The target is IMP cyclohydrolase from Methanococcales.

Target sequence: MYIGRFLVLGKTDEGNPFVTYRVSSRSFPNRVAKVMNDETVAILPKDLEEMFKNPYITYNCVKLVGDVAVATNGSHTDIIADKIKLGLPIRDALSYSLLTMDYEKDDYNTPRIAVVITKDEAYMGYVTDSDVRIKKVELEAGKAYYLSVYEACKITEHQVISVTGKTAEEVTKFVMDYEEFEKPVTAATVLVKDGFKLATI

Starting nanobody, numbered sequentially along the chain: QVQLVESGGALVQPGGSLRLSCAASGFTSDLAILRWYRQAPGKEREWVAGMLRYDGFTSYEDSVKGRFTISRDDARNTVYLQMNSLKPEDTAVYYCNVFIERDYWGQGTQVTVSS

Here is the predicted structure of the unmutated complex.
């Protein structure tokens, strides 16, 4: 099944919250997730010269702000993170950011999807050309929601998978290798286990 | 608010050197892409040089490679273009550009290479 770019939000079997962002693409396989510093993961082109030709394929996909982690499919990562830094509640940071930025008014009307986690809380959100939703979700050990652009742009218990892996690296590999979802390119994980642990493939 | 102001354009003789400056303020993103463009009379604006703010990776258009150098001074929030071995075909208005989710442009500075 091809679902494009998506977020996986869940807990390990040990009960550690995580989010993984995976880029899947038929058309643009030249991207890589890179840890830019201890608080930021970005999506970059593999060939850095392409940033000068098409800079729109570059964005932060993960940002950490204190005890809060933000993961998204675009530049709204920065906007959500900034509102959290200013002290807004997570629900409000998601709501204002998604409404203000709106969906990507590109040829595909690309939705903006987002996840925000702490050690105790998890939120999912999206904006499309017709819908906006923000929801606090409950996580079950060994399970994860998935939320994608286009056909799986929903927050529902029908979009739940079983997850394996104990470390950020293992969870990232699990999501990258998840057989049901086609055309993996790169992934980034933030895992809550004695602070935040970042991993990329 | 991103603001870009170029300076340093001048009339120079062939083989001469010139350094352009771009005062660039109103952004802090590590993903900023710093670029110089130029536009000769009657031609399309063309890319000249670029730098990723993140790690300093640079790239150049083939006709200026080895002659031009893009650099920056973060303490002064300034981007430079050092132009050496100037040729008449380098005559153009030079534009500073910063990309952060969208393009930001300066107003340009004129470089004229002529005897």
């Amino acid at each position: 099944m091809y679902i494009g770019r998506f977020l996986v939000l869940g807990k390990t079997d040990e009960g550690n919250p995580f989010v993984t962002y995976r880029v899947s693409s038929r058309s643009f396989p030249n991207r890589v997730a890179k840890v830019m510093n201890d608080e930021t993961v970005a999506i970059l082109p593999k060939d850095l010269e392409e940033m000068f030709k098409n800079p729109y394929i570059t964005y932060n996909c993960v940002k950490l702000v204190g005890d809060v982690a933000v993961a998204t499919n675009g530049s709204h990562t920065d906007i959500i993170a900034d509102k959290i830094k200013l002290g807004l509640p997570i629900r409000d940071a998601l709501s204002y950011s998604l409404l203000t930025m709106d969906y990507e008014k590109d040829d595909y009307n690309t939705p903006r999807i987002a996840v925000v986690i702490t050690k105790d809380e998890a939120y999912m959100g999206y904006v499309t050309d017709s819908d906006v939703r923000i929801k606090k979700v409950e996580l079950e050990a060994g399970k994860a929601y998935y939320l994608s652009v286009y056909e799986a742009c929903k927050i529902t218990e029908h979009q739940v998978i079983s997850v394996t892996g104990k470390t950020a690296e293992e969870v990232t590999k699990f999501v990258m290798d998840y057989e049901e979802f086609e055309k993996p390119v790169t992934a980034a994980t933030v895992l809550v286990k004695d602070g935040f642990k970042l991993a990329t493939i | 608010q991103v603001q870009l102001v170029e300076s340093g354009g001048a009339l120079v003789q062939p083989g001469g050197s010139l350094r352009l400056s771009c005062a660039a303020s109103g952004f802090t993103s590590d993903l900023a892409i710093l670029r110089w463009y130029r536009q000769a009379p009657g031609k399309e604006r063309e890319w000249v040089a670029g730098m990723l703010r993140y790690d300093g990776f640079t790239s150049y258009e083939d006709s200026v490679k080895g002659r031009f150098t893009i650099s920056r001074d973060d303490a002064r929030n300034t981007v430079y273009l050092q132009m050496n071995s100037l040729k008449p075909e380098d005559t153009a208005v030079y534009y500073c550009n910063v990309f952060i989710e969208r393009d930001y442009w300066g107003q340009g500075t004129q470089v004229t290479v002529s005897s």

The structures and outcomes described here are all computed predictions, and no binding was measured.

## Mutant 1

In the binder's CDR2, Leu52 rests on the target's Leu48, Met51 and Phe52, while CDR3's Asp103 grazes target Tyr56. What do Leu52→Ser and Asp103→Gly do together?

Result: Predicted binding is reduced, with no reliable pose. Serine probably covers too little of this nonpolar helical patch, though either mutation could be responsible.

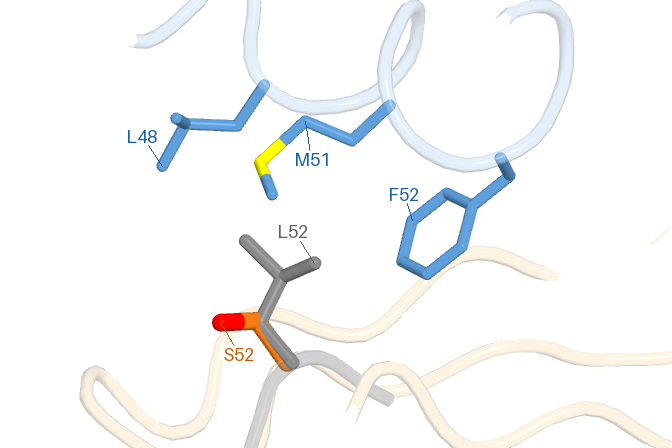
Leu52→Ser overlaid on the parent's pose, with the old side chain gray, the new one orange and target Leu48, Met51 and Phe52 blue. In every panel, a dashed line is a polar contact in that particular model; the text counts only contacts that most of the models share.

## Mutant 2

In CDR1, Leu31 contacts the target's Ala42, Thr58, Tyr59 and Asn60. Binder Arg35 lies against target Phe52 and hydrogen-bonds to its backbone. How does Leu31→Phe with Arg35→Leu fare?

Result: The pair is computed to be unfavorable, and the binder's placement becomes uncertain. Crowding at 31 or lost contact at 35 could explain it.

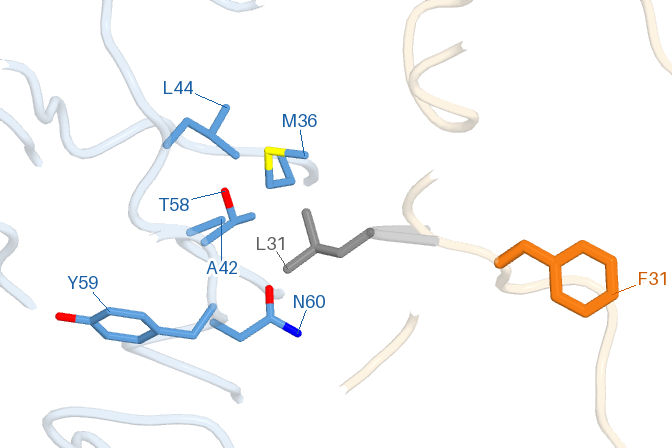
Leu31→Phe overlaid on the parent's pose, near target Ala42, Thr58, Tyr59 and Asn60.

## Mutant 3

Binder Arg35 meets target Phe52, and CDR2's Phe57 covers target Leu48, Glu49 and Phe52. What follows from Arg35→Trp with Phe57→Val?

Result: Predicted binding is improved, and this becomes the parent sequence. Trp35 lies against target Phe52 without the hydrogen bond, and Val57 only brushes Glu49 and Phe52. Binder Tyr54 gains contact with target Leu48, while binder Ser59 stops packing against target Glu49. Aromatic packing by tryptophan may help, but neither mutation is tested alone.

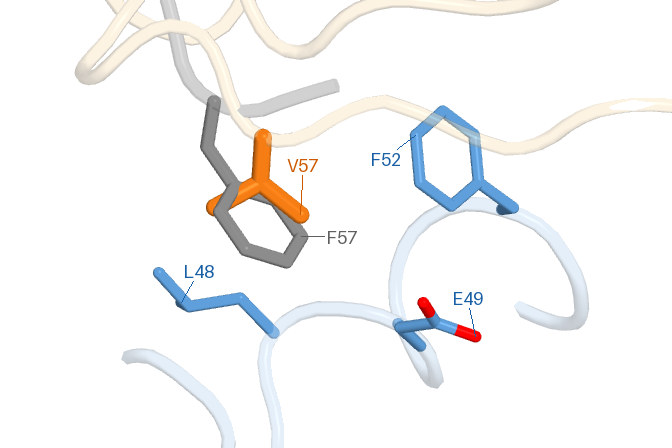
Phe57→Val beside target Leu48, Glu49 and Phe52.

## Mutant 4

CDR2's Tyr54 hydrogen-bonds to the target's Lys34 and lies against Lys34, Met36, Leu44 and Leu48. What is the effect of Tyr54→Asp?

Result: Predicted binding is greatly reduced, and no dependable pose emerges. Despite the nearby lysine, a short, charged side chain probably suits this largely nonpolar surface poorly.

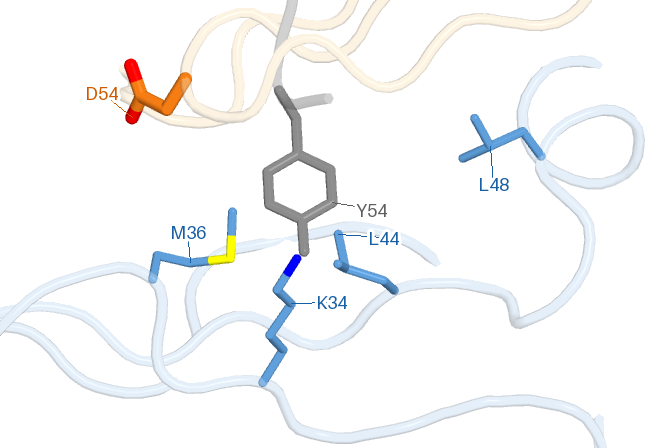
Tyr54→Asp with target Lys34, Met36, Leu44 and Leu48.

## Mutant 5

Binder Leu52 sits against target Leu48, Met51 and Phe52. How does Leu52→Tyr compare?

Result: It is computed to be strongly unfavorable, leaving the pose in doubt. The site seems to prefer a compact nonpolar side chain to a long ring with a polar tip.

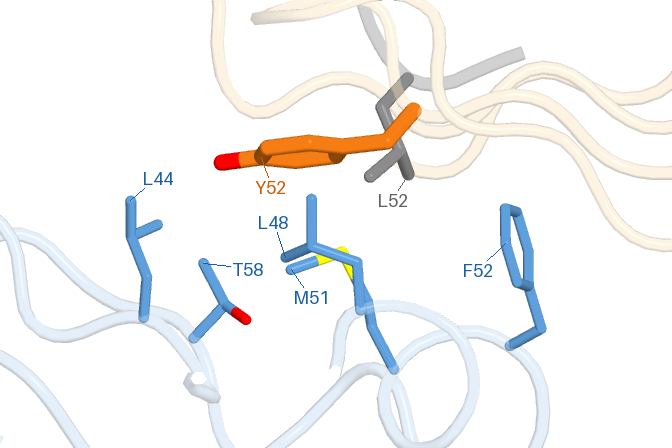
Leu52→Tyr among target Leu44, Leu48, Met51 and Phe52.

## Mutant 6

CDR3's Phe99 lies on the target's helical Pro55 and Tyr56. What happens with Phe99→Ala?

Result: The mutation is predicted to weaken binding sharply, and the complex is no longer modelled reliably. Proline and tyrosine both pack well against aromatic rings, which a methyl group probably cannot replace.

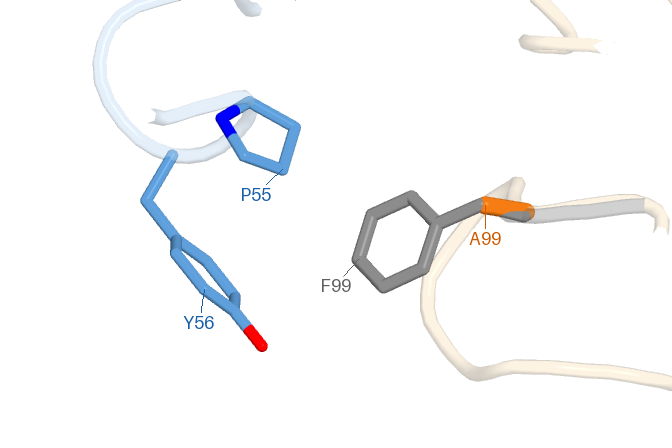
Phe99→Ala overlaid on the parent's pose, by target Pro55 and Tyr56.

## Mutant 7

Binder Leu31 now touches target Thr58 and Tyr59, while binder Tyr54 spans target Lys34, Met36, Leu44 and Leu48. What do Leu31→Gly and Tyr54→Leu do?

Result: Predicted binding is much reduced, without a trustworthy pose. Losing a whole side chain at 31 and a ring at 54 could each cost packing.

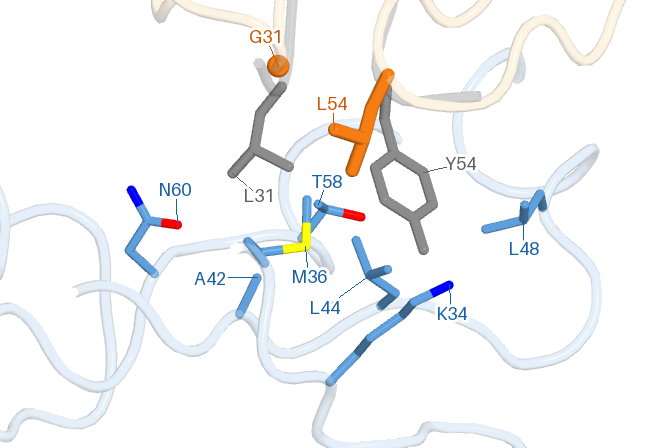
Leu31→Gly and Tyr54→Leu overlaid on the parent's pose, near target Met36, Leu44, Leu48 and Thr58.

## Mutant 8

In CDR3, Phe99 contacts target Pro55 and Tyr56, and Glu101 touches target Ser75, close to the similarly charged Asp78. How does Phe99→Leu with Glu101→Lys fare?

Result: The combination is computed to be highly unfavorable and gives no settled pose. Lysine could in principle pair with the aspartate, but any benefit may be outweighed by losing the ring at 99.

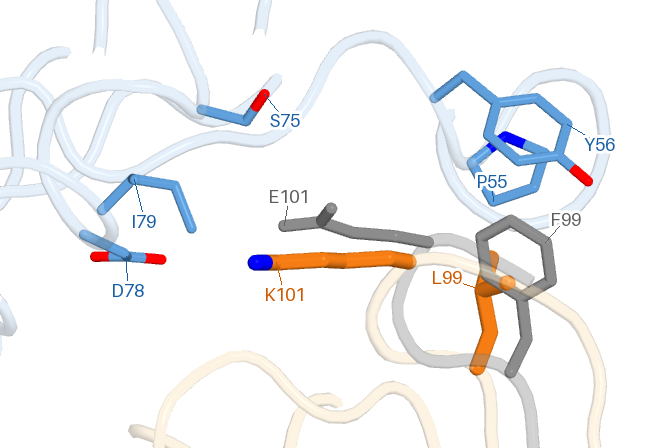
Phe99→Leu and Glu101→Lys with target Pro55, Tyr56, Ser75 and Asp78.

## Mutant 9

CDR1's Ile33 rests on the target's Met51 and Phe52. What does Ile33→Val change?

Result: Predicted binding is sharply reduced, and the pose is uncertain. Valine is just one carbon smaller, which suggests a close fit here, though the contacts alone do not explain so large an effect.

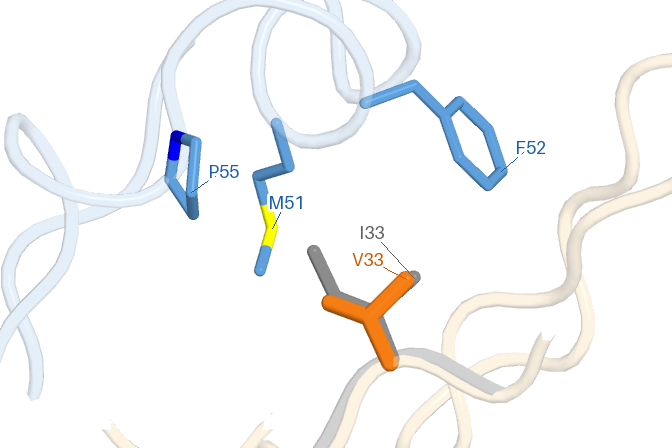
Ile33→Val overlaid on the parent's pose, beside target Met51, Phe52 and Pro55.

## Mutant 10

Binder Phe99 meets target Pro55 and Tyr56, and binder Glu101 meets target Ser75 near Asp78. What comes of Phe99→Ala with Glu101→Leu?

Result: The pair is predicted to weaken binding greatly, with no clear placement. Phe99→Ala does this on its own, so removing the charge at 101 brings no evident rescue.

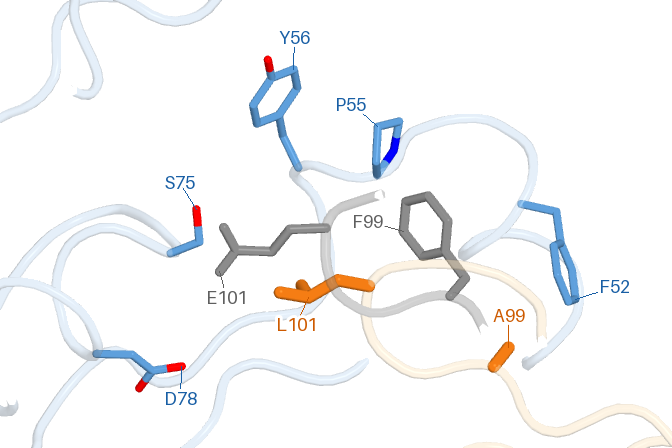
Phe99→Ala and Glu101→Leu near target Pro55, Tyr56, Ser75 and Asp78.

## Mutant 11

CDR1's Asp30 makes only glancing contact with target Met36. How does Asp30→Gly fare?

Result: It is computed to be unfavorable, and the pose becomes unreliable. So light a contact does not explain this, although glycine might loosen the loop.

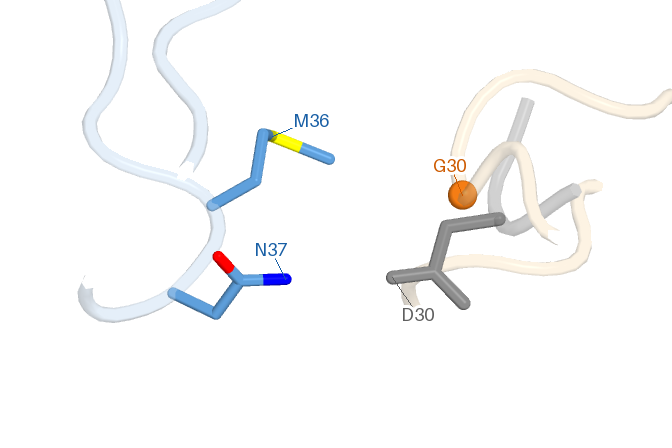
Asp30→Gly beside target Met36 and Asn37.

## Mutant 12

CDR2's Gly50 just reaches target Phe52, and binder Glu101 lies against target Ser75. What do Gly50→Leu and Glu101→Ser do?

Result: Predicted binding is greatly reduced, with no convincing pose. Leucine may crowd target Phe52, or serine may be too short at 101; the two effects cannot be separated.

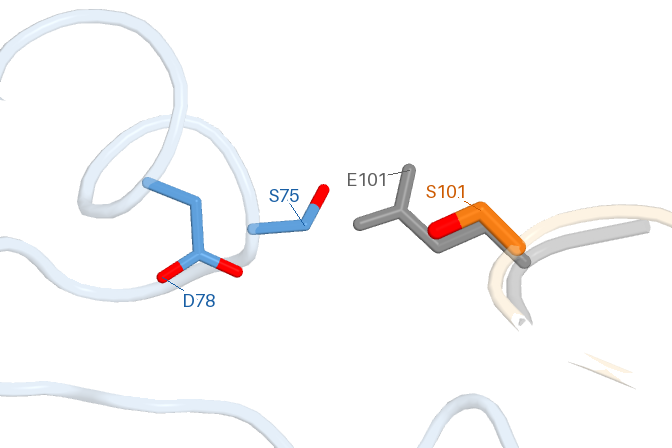
Glu101→Ser overlaid on the parent's pose, by target Ser75 and Asp78.

## Mutant 13

Binder Leu52 contacts target Leu48, Met51 and Phe52, while binder Tyr54 contacts target Lys34, Met36, Leu44 and Leu48. What if they trade places, through Leu52→Tyr and Tyr54→Leu?

Result: The swap is computed to be very unfavorable, and its pose is doubtful. Leu52→Tyr alone is similarly costly, so this says little about leucine at 54.

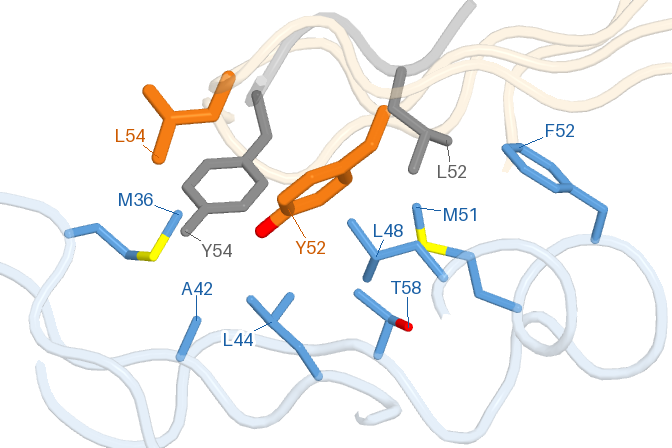
Leu52→Tyr and Tyr54→Leu among target Met36, Leu44, Leu48, Met51 and Phe52.

## Mutant 14

Binder Leu31 touches the target's Thr58 and Tyr59. What is the effect of Leu31→Ile?

Result: This mutation is predicted to weaken binding severely, leaving no dependable pose. The two side chains are isomers, so shape probably matters: isoleucine branches closer to the backbone.

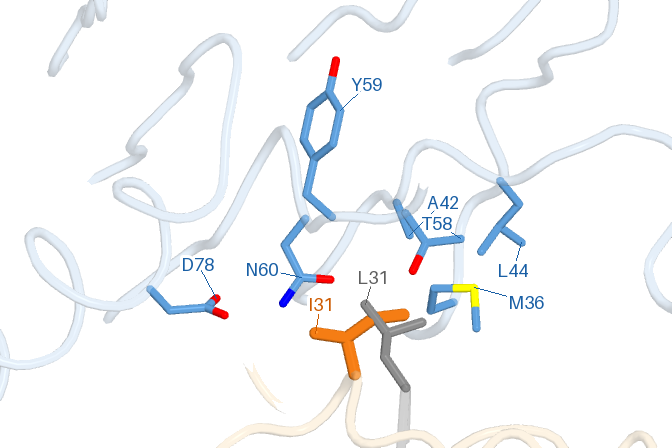
Leu31→Ile near target Ala42, Thr58, Tyr59 and Asn60.

## Mutant 15

Binder Tyr54 lies against target Lys34, Met36, Leu44 and Leu48, with a hydrogen bond to Lys34. How does Tyr54→Phe compare?

Result: The mutation is computed to be favorable and joins the parent sequence. Phe54 leaves target Lys34, keeps Met36, Leu44 and Leu48, and adds Met51. Binder Val57 also settles against target Phe52. The ring, which aspartate lacks, seems to matter more here than the hydrogen bond.

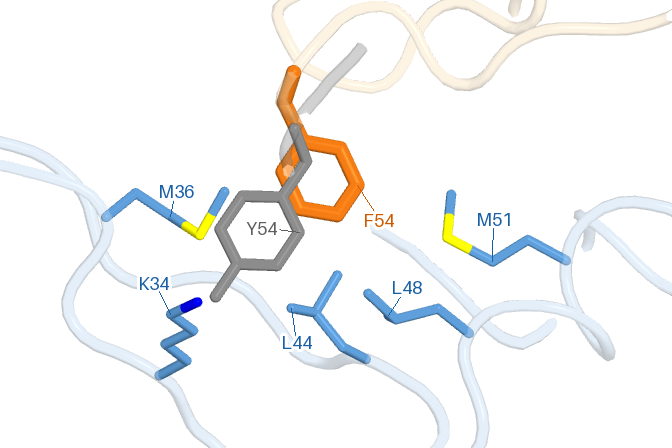
Tyr54→Phe with target Lys34, Met36, Leu44, Leu48 and Met51.

## Mutant 16

Binder Leu52 still rests on target Leu48, Met51 and Phe52. What happens with Leu52→Lys?

Result: Predicted binding is much reduced. Lys52 keeps those neighbors and hydrogen-bonds to the backbone of target Leu48, but binder Phe54 loses target Leu44 and binder Val57 loses its packing on target Phe52. As with serine and tyrosine, a polar group probably suits this greasy patch poorly.

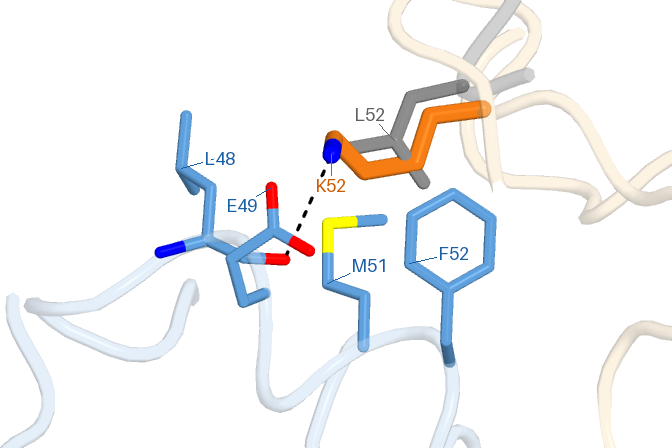
Leu52→Lys beside target Leu48, Glu49, Met51 and Phe52.

## Mutant 17

In the current parent sequence, binder Glu101 hydrogen-bonds to target Ser75. What does Glu101→Tyr do?

Result: It is predicted to strengthen binding and is kept. Tyr101 lies against target Tyr59 and Ser75 and hydrogen-bonds to Asp78. It probably helps by adding packing and replacing a negative charge near the aspartate with a hydrogen-bond donor. The earlier lysine, leucine and serine each came with another mutation, so they cannot be judged separately.

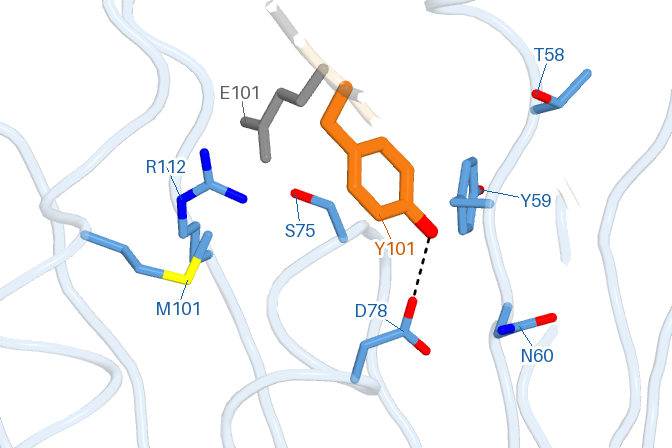
Glu101→Tyr with target Tyr59, Ser75 and Asp78.

## The overall best

The best design carries Arg35→Trp, Tyr54→Phe, Phe57→Val and Glu101→Tyr. Its predicted binding is greatly improved over the start, and its interface is modelled with confidence.

Final sequence: QVQLVESGGALVQPGGSLRLSCAASGFTSDLAILWWYRQAPGKEREWVAGMLRFDGVTSYEDSVKGRFTISRDDARNTVYLQMNSLKPEDTAVYYCNVFIYRDYWGQGTQVTVSS

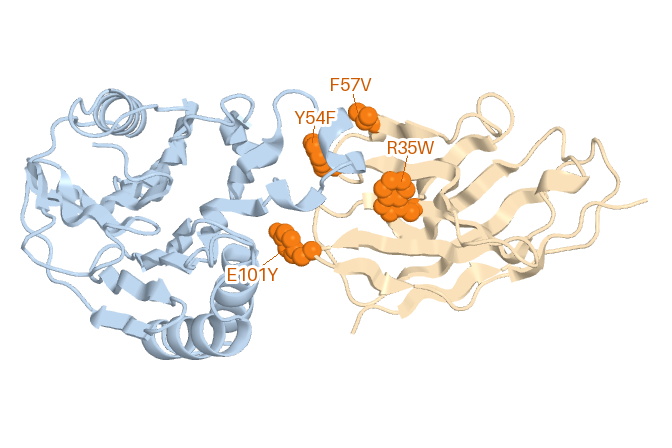
The final complex, with the target pale blue, the binder pale orange and the mutated side chains as orange spheres.

## What this target wants

The predictions favor nonpolar cover for the target's helical Leu48, Met51 and Phe52. The binder's Ile33 and Leu52 are central to it, with Trp35, Val57 and Ser59 also meeting Phe52.

Around this patch, they favor aromatic binder residues: phenylalanine at 54 for target Met36, Leu44, Leu48 and Met51, phenylalanine at 99 for target Pro55 and Tyr56, and tyrosine at 101, whose hydroxyl can bond to target Asp78. Leucine is preferred at 31, beside target Tyr59 and Asn60.

The models argue against polar or bulky replacements at binder position 52, aspartate at 54, smaller side chains at 33 and 99, and glycine at 30. Even a conservative change such as Leu31→Ile can be costly, and an added hydrogen bond need not make up for lost packing.